# Reading a nanobody interface on an antibiotic biosynthesis monooxygenase

An arginine stands out on one helix of this site, its long, positively charged side chain close to a patch of greasy residues and a run of β-strand. The target is an antibiotic biosynthesis monooxygenase from Hyphomicrobiales, and the binder is a 126-residue nanobody.

Target sequence: MPKFANVVTIEVAPGRRDQVVALLAAHKARLKSEPGTLQFEVLLPKDDDTKVLSFEMYRDAAAFEVHLNGASLAQLREETAGMVMKLHGVHCAVVD

Starting nanobody: QVQLQESGGGLVQAGGSLTLSCAVSGLKFSLLDLGWFRQAPGKEREFVAAIDKLFLLTYYTDSVKGRFTISRDNAKNTVFLQMNSLKPEDTAVYYCAAGRAFDVDDDDPALKYAYWGQGTQVTVSS

Every structure and binding change here is a computational prediction, with no measurement to confirm it. Numbering runs sequentially along each chain and follows no antibody scheme.

That arginine is the target's Arg77. The nanobody's CDR2 starts out against it and against the target's Val84, Lys86 and Leu87, while CDR1 meets the target's helical Glu65. Each design modifies the best design so far and is compared with it. Substituted residues always belong to the binder, and the partners they touch belong to the target.

## Design 1: F55W and Y59E

In CDR2, Phe55 packs against Leu76, Val84 and Leu87, while Tyr59 rests on Lys86 and hydrogen-bonds to the Leu87 backbone. The predicted verdict on this pair is sharply reduced binding. No reliable pose emerges. Tryptophan may be too bulky, and glutamate lacks tyrosine's ring and reach, but the effects cannot be separated. The starting design stays.

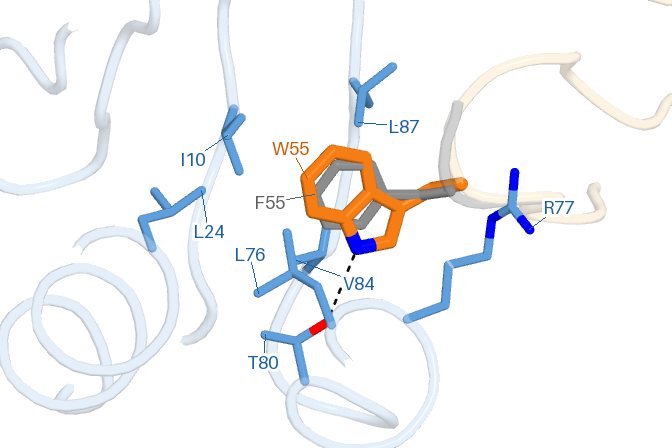
F55W (old side chain gray, new one orange) among the target's Leu76, Val84 and Leu87 (blue). In every panel, a dashed line is a polar contact in that particular model; the text goes by what most predictions agree on, which may be fewer bonds.

## Design 2: L56F, A101S and D103N

Leu56 in CDR2 lies against Arg77, while Ala101 and Asp103 in CDR3 only graze Gly89 and His88. In this binder, the trio is predicted to boost binding, and all three substitutions are carried forward.

Phe56 stays on Arg77, Ser101 still brushes Gly89, and Asn103 has no lasting contact. The binder's Ser30 gains a hydrogen bond to Asn69, and its Phe55 now reaches Ile10 and Thr80. An aromatic face suits arginine's flat, charged end, so Phe56 is a plausible contributor, though it is not tested alone.

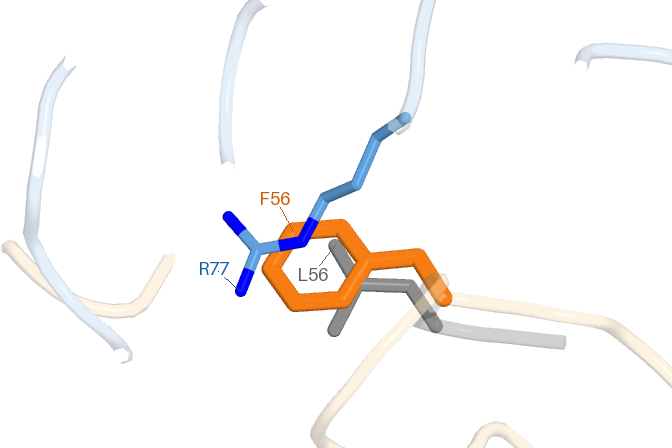
L56F beside the target's Arg77.

## Design 3: F56L and Y59L

Phe56 covers Arg77, and Tyr59 touches Lys86 and the Leu87 backbone. Should the binder carry leucine at both positions, its predicted affinity will fall. Leu56 still meets Arg77, but Leu59, which has no hydroxyl to offer, loses steady contact. The binder's Phe55 also lets go of Thr80, and its Leu57 of Val84, suggesting a looser loop. Design 2 stays.

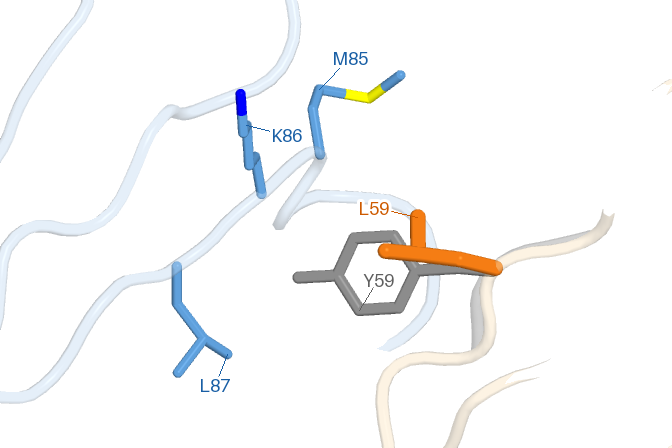
Y59L near the target's Met85, Lys86 and Leu87.

## Design 4: F56L and L57G

Next to the Phe56 contact with Arg77, the binder's Leu57 spans Val84, Lys86 and Leu87. Modelled binding with these substitutions worsens greatly, and the complex cannot be placed with confidence. F56L still allowed a pose in design 3, so suspicion falls on glycine, which removes a hydrophobic side chain and adds flexibility. Neither is kept.

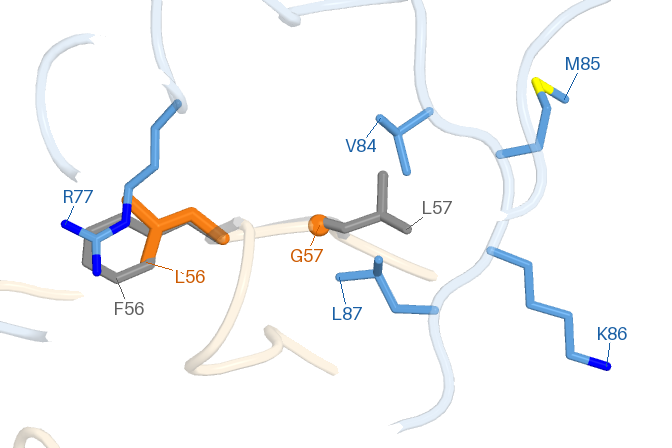
L57G and F56L laid onto the earlier design's pose, with the target's Arg77 and Val84 through Leu87.

## Design 5: S30N and L54W

Ser30 in CDR1 hydrogen-bonds to Asn69. Leu54 packs on Val8 and Phe64, and its backbone bonds to Arg77. When you put these substitutions into the binder, computed affinity falls steeply, so both are dropped.

Asn30 touches Glu65 and Asn69 without the hydrogen bond. Trp54 keeps the backbone bond and spreads over Asn6, Phe64, Leu87, Gly89 and His91, but the binder's Lys53 leaves Leu68. The big ring may gain its contacts at its neighbor's expense.

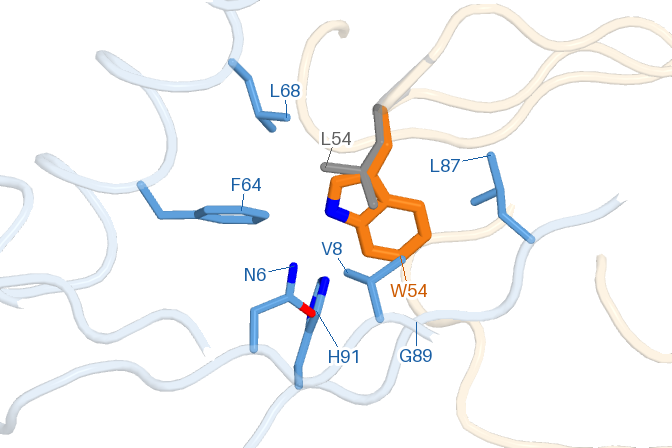
L54W among the target's Asn6, Val8, Phe64, Leu87 and His91.

## Design 6: K28F and S101T

Lys28 in CDR1 leans on Glu65, and Ser101 skims Gly89. The predicted interaction made by this variant keeps roughly the strength of the best design so far. Phe28 and Thr101 touch the same partners as before, which suggests that these positions have some latitude. Design 2 remains the base.

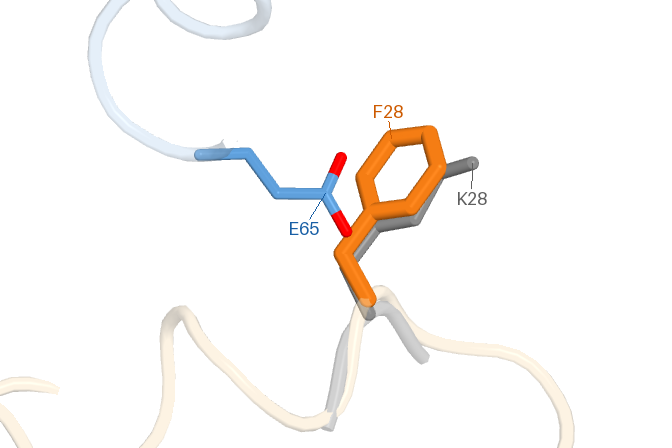
K28F beside the target's Glu65.

## Design 7: L57M, Y59G and S101R

Leu57 and Tyr59 together cover Val84, Lys86 and Leu87, while Ser101 is just within reach of Gly89. The computed verdict is much weaker binding, and the set is discarded.

Met57 shifts to Val84 and Met85, and neither Gly59 nor Arg101 holds a partner. The binder's Asn74 gains a hydrogen bond to Asn69, but its Lys53 loses Leu68 and its Phe55 loses Ile10. The weakened hold on the Lys86–Leu87 strand is a likely cause.

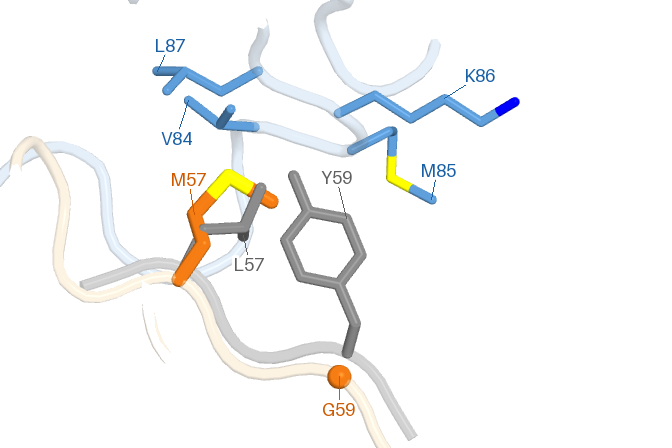
L57M and Y59G along the target's Val84 through Leu87.

## Design 8: D52W and Y59F

Asp52 in CDR2 sits against Leu87, whose backbone bonds to Tyr59. In this binder, the pair reduces predicted binding severely, leaving no trustworthy pose. Phenylalanine keeps the ring but lacks the hydroxyl, and tryptophan may crowd the loop. Either could be responsible, and neither is retained.

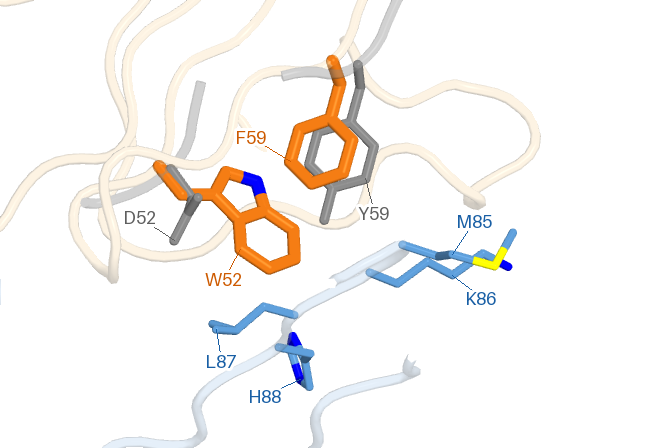
Y59F and D52W near the target's Lys86, Leu87 and His88.

## Design 9: F56S and L57I

Phe56 rests on Arg77, and Leu57 on Val84, Lys86 and Leu87. Should the binder carry these substitutions, its affinity is expected to drop a long way. Ser56 hardly reaches the arginine, and Ile57 retains only Val84. Thinner packing at adjacent positions probably explains the loss, though isoleucine cannot be judged separately. Design 2 stays.

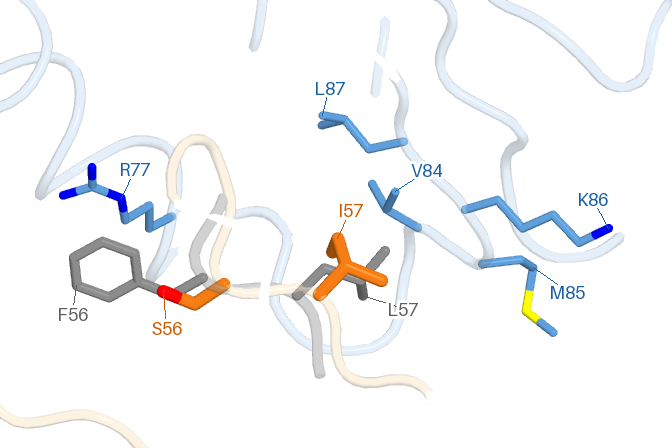
L57I and F56S with the target's Arg77, Val84, Lys86 and Leu87.

## Design 10: L31G, L57D and Y59D

Leu31 in CDR1 packs against Phe64 and Glu65, while Leu57 and Tyr59 line the stretch from Val84 to Leu87. Predicted binding with this trio worsens drastically, with no dependable pose. Aspartates might seem a match for Lys86, but these substitutions strip nonpolar surface from both loops and may force charge against greasy residues. All are dropped.

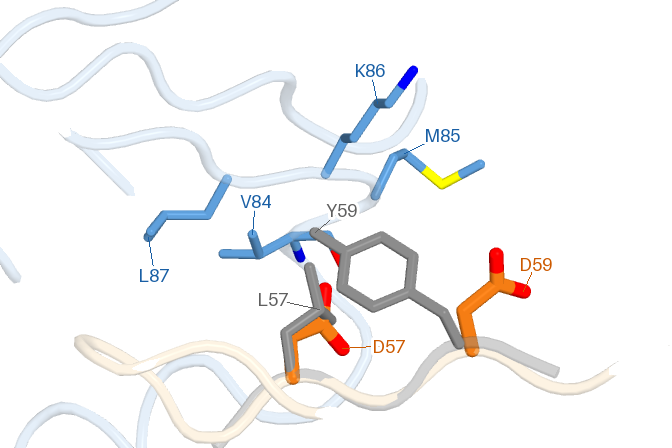
L57D and Y59D beside the target's Val84 through Leu87.

## Design 11: K53Y and F56E

Lys53 in CDR2 packs on Phe64 and Leu68, hydrogen-bonds to His91 and bonds through its backbone to Arg77, the partner of Phe56. When you put this pair into the binder, modelled affinity falls, so it is set aside.

Tyr53 preserves those contacts and adds a hydrogen bond to Asn6, and Glu56 forms a salt bridge with Arg77. However, the binder's Ser30 loses Asn69, Leu31 loses Glu65, and Phe55 loses Thr80. The new polar contacts apparently do not repay the poorer fit elsewhere.

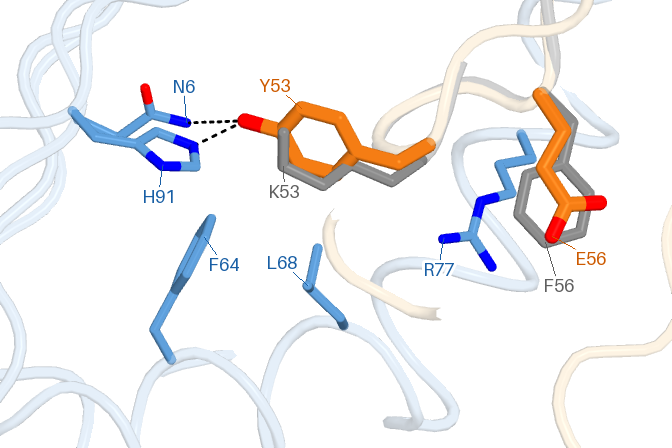
K53Y and F56E with the target's Asn6, Phe64, Leu68, Arg77 and His91.

## Design 12: L54A and F55P

Leu54 meets Val8, Phe64 and Arg77, and Phe55 nestles among Ile10, Leu76, Thr80, Val84 and Leu87. The variant's predicted interaction loses a great deal of strength, and no convincing pose is found. Both side chains shrink, and proline may also distort the loop near its backbone bonds to Arg77. Design 2 stays.

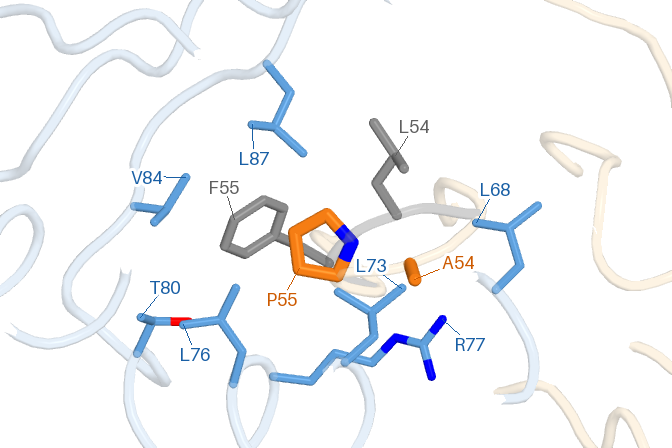
F55P and L54A laid onto the earlier design's pose, with the target's Leu76, Arg77, Val84 and Leu87.

## Design 13: L57Y and Y59E

Leu57 touches Val84, Lys86 and Leu87, and Tyr59 shares the latter pair. The predicted verdict is reduced binding, and neither substitution is kept.

Tyr57 retains leucine's partners and adds packing and a hydrogen bond to the Met85 backbone. Glu59 finds no steady partner despite the nearby Lys86, so the loss at 59 may outweigh any gain at 57. Since Y59E allows a pose here, F55W looks more suspect in design 1.

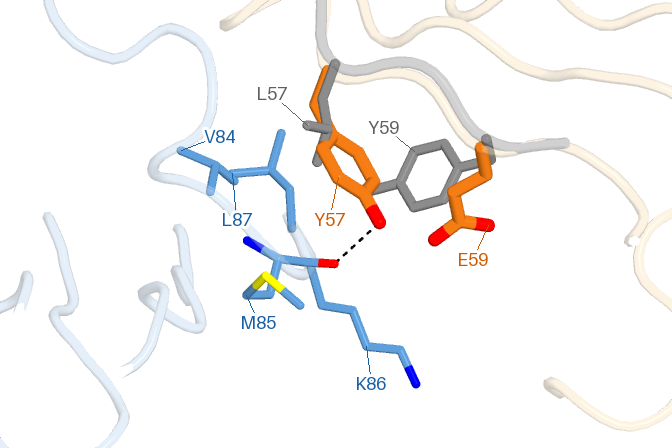
L57Y and Y59E along the target's Val84 through Leu87.

## Design 14: L31F and F55D

Leu31 contacts Phe64 and Glu65, while Phe55 occupies the patch around Leu76 and Leu87. In this binder, the pair is computed to reduce binding heavily, and no pose is credible. Burying aspartate among nonpolar residues is the likelier problem, although the larger ring at 31 may contribute. Both are discarded.

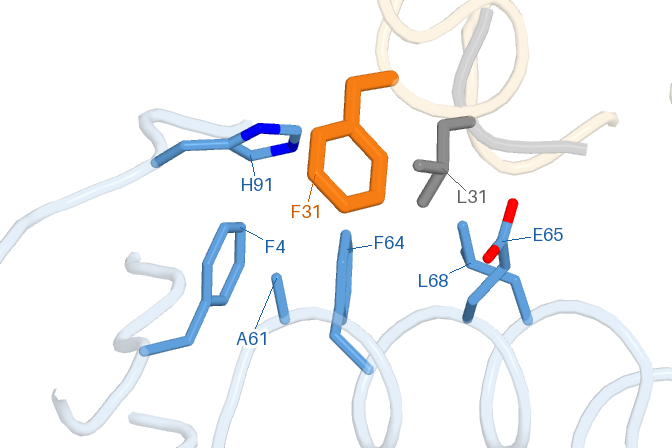
L31F among the target's Phe4, Ala61, Phe64, Glu65, Leu68 and His91.

## Design 15: L54I and F55L

Leu54 packs on Val8 and Phe64 and bonds to Arg77, while Phe55 reaches Ile10, Leu76, Thr80, Val84 and Leu87. Should the binder carry this pair, its predicted affinity will rise. Both are carried forward.

Ile54 keeps the backbone bond and now packs on Leu87, and Leu55 touches just Leu76 and Leu87. With fewer partners, the contacts alone do not explain the gain. Compact aliphatic side chains may simply seat more comfortably.

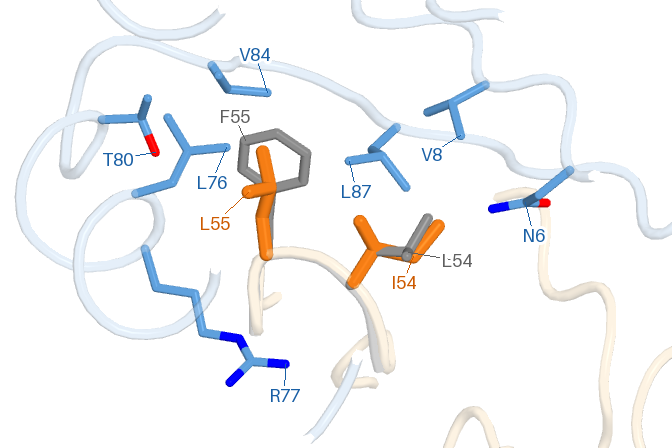
F55L and L54I near the target's Val8, Leu76, Arg77 and Leu87.

## Design 16: K53T and L55Y

Lys53 links Phe64, Leu68, Arg77 and His91, and Leu55 lies on Leu76 and Leu87. Expected binding with these substitutions worsens sharply, and the pose becomes uncertain. Threonine is probably too short to cover lysine's partners, while tyrosine brings a hydroxyl into a greasy patch. Design 15 stays.

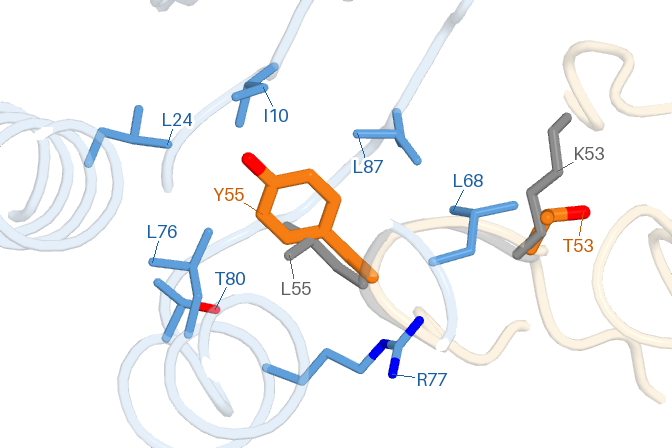
L55Y and K53T with the target's Leu68, Leu76, Arg77 and Leu87.

## Design 17: L57V and D107P

Leu57 now touches Val84 and Lys86, whereas Asp107 in CDR3 has no stable partner. When you put this pair into the binder, predicted affinity rises, and both substitutions are kept.

Val57 packs on Val84 and Leu87, a good nonpolar match. Pro107 makes no steady contact but might stiffen CDR3, so the credit cannot be assigned to either alone.

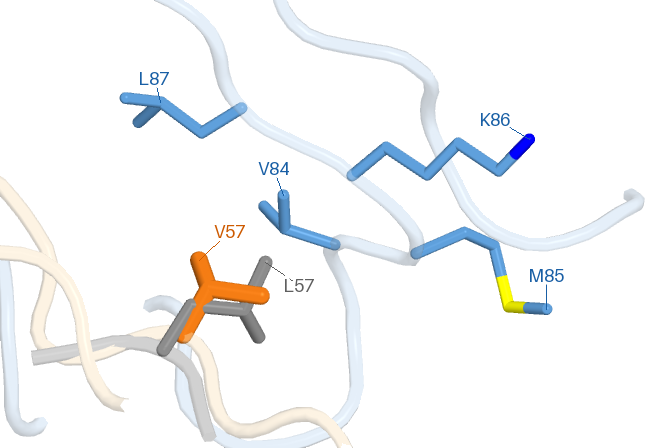
L57V beside the target's Val84 through Leu87.

## Design 18: F102M, V104I and L111G

In CDR3, Phe102 bonds through its backbone to His88, Val104 packs on Lys86, and Leu111 has no regular partner. The variant's modelled interaction is about as strong as that of the best design so far. Met102 keeps the bond, as main-chain chemistry would allow, Ile104 stays on Lys86, and Gly111 remains uninvolved. Design 17 stays.

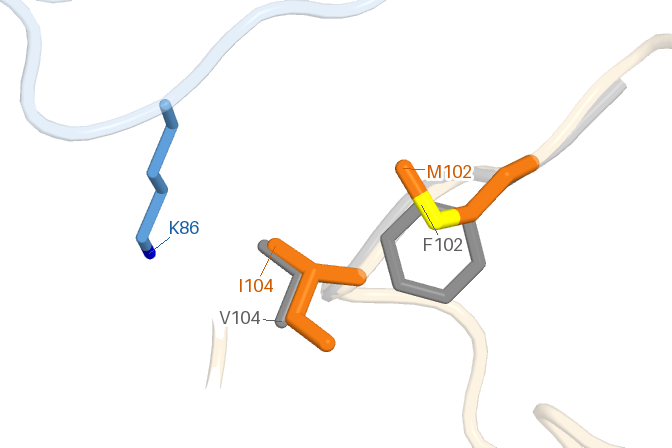
F102M and V104I with the target's Lys86.

## Design 19: K28R, L31F and Y59S

Lys28 forms a salt bridge with Glu65, Leu31 packs on Phe64 and Glu65, and Tyr59 holds Lys86 and the Leu87 backbone. The computed verdict is reduced binding, so the set is dropped.

Arg28 keeps the salt bridge, Phe31 extends to Phe4, Ala61, Leu68 and His91, and Ser59 loses steady contact. The binder's Lys53 trades packing on Phe64 and Leu68 for His91, its Val104 leaves Lys86, and its Asn74 bonds to Asn69. Phe31 may be displacing Lys53 while the hold on the strand weakens.

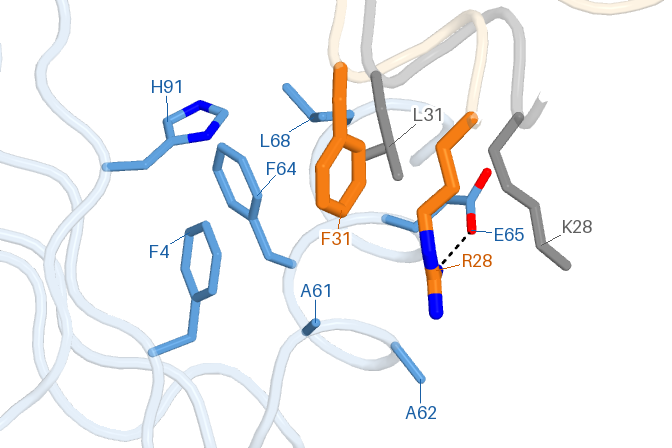
L31F and K28R near the target's Phe4, Phe64, Glu65, Leu68 and His91.

## What the target wants from a binder

Design 17 is the overall best, carrying L54I, F55L, L56F, L57V, A101S, D103N and D107P. It is predicted to bind far better than the start, with a confidently modelled interface.

Final nanobody: QVQLQESGGGLVQAGGSLTLSCAVSGLKFSLLDLGWFRQAPGKEREFVAAIDKILFVTYYTDSVKGRFTISRDNAKNTVFLQMNSLKPEDTAVYYCAAGRSFNVDDPDPALKYAYWGQGTQVTVSS

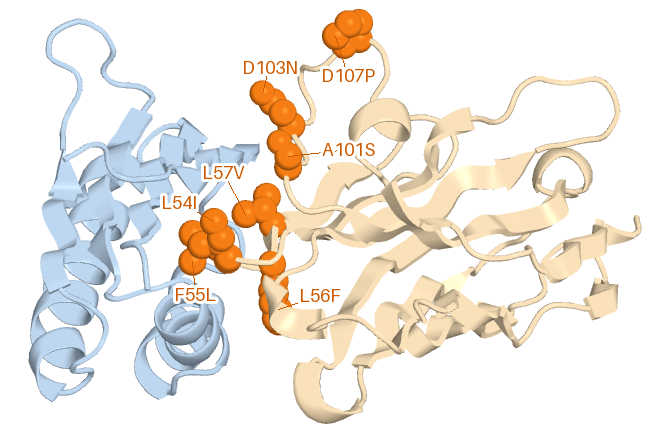
The final complex, with the target pale blue, the binder pale orange and side chains that differ from the start as orange spheres.

The predictions favor an interface centered on the binder's CDR2. Long Lys53 lies over the target's Phe64 and Leu68 and bonds to His91, while the backbone at 53 and 54 holds Arg77. Moderate aliphatic side chains (Ile54, Leu55 and Val57) suit the nonpolar surface formed by Leu76, Val84 and Leu87, and aromatic Phe56 suits Arg77. Tyr59 is worth preserving for its contacts with Lys86 and the Leu87 backbone: every design that replaces it fares worse, though always alongside other changes.

The flanking loops add support. The binder's Lys28, Ser30 and Leu31 offer charge, a hydrogen bond and packing to the target's Glu65, Asn69 and Phe64. In CDR3, the Phe102 backbone and Asn103 meet His88, Val104 packs on Lys86, and Asp105 forms a salt bridge with it. Positions 28, 102 and 104 appear to tolerate some variation.

The predictions argue against tryptophan at 52, 54 or 55, very small or acidic replacements in CDR2's hydrophobic run, and extra contacts that come at the cost of existing ones. Because all substitutions are tested in groups, these preferences remain inferences.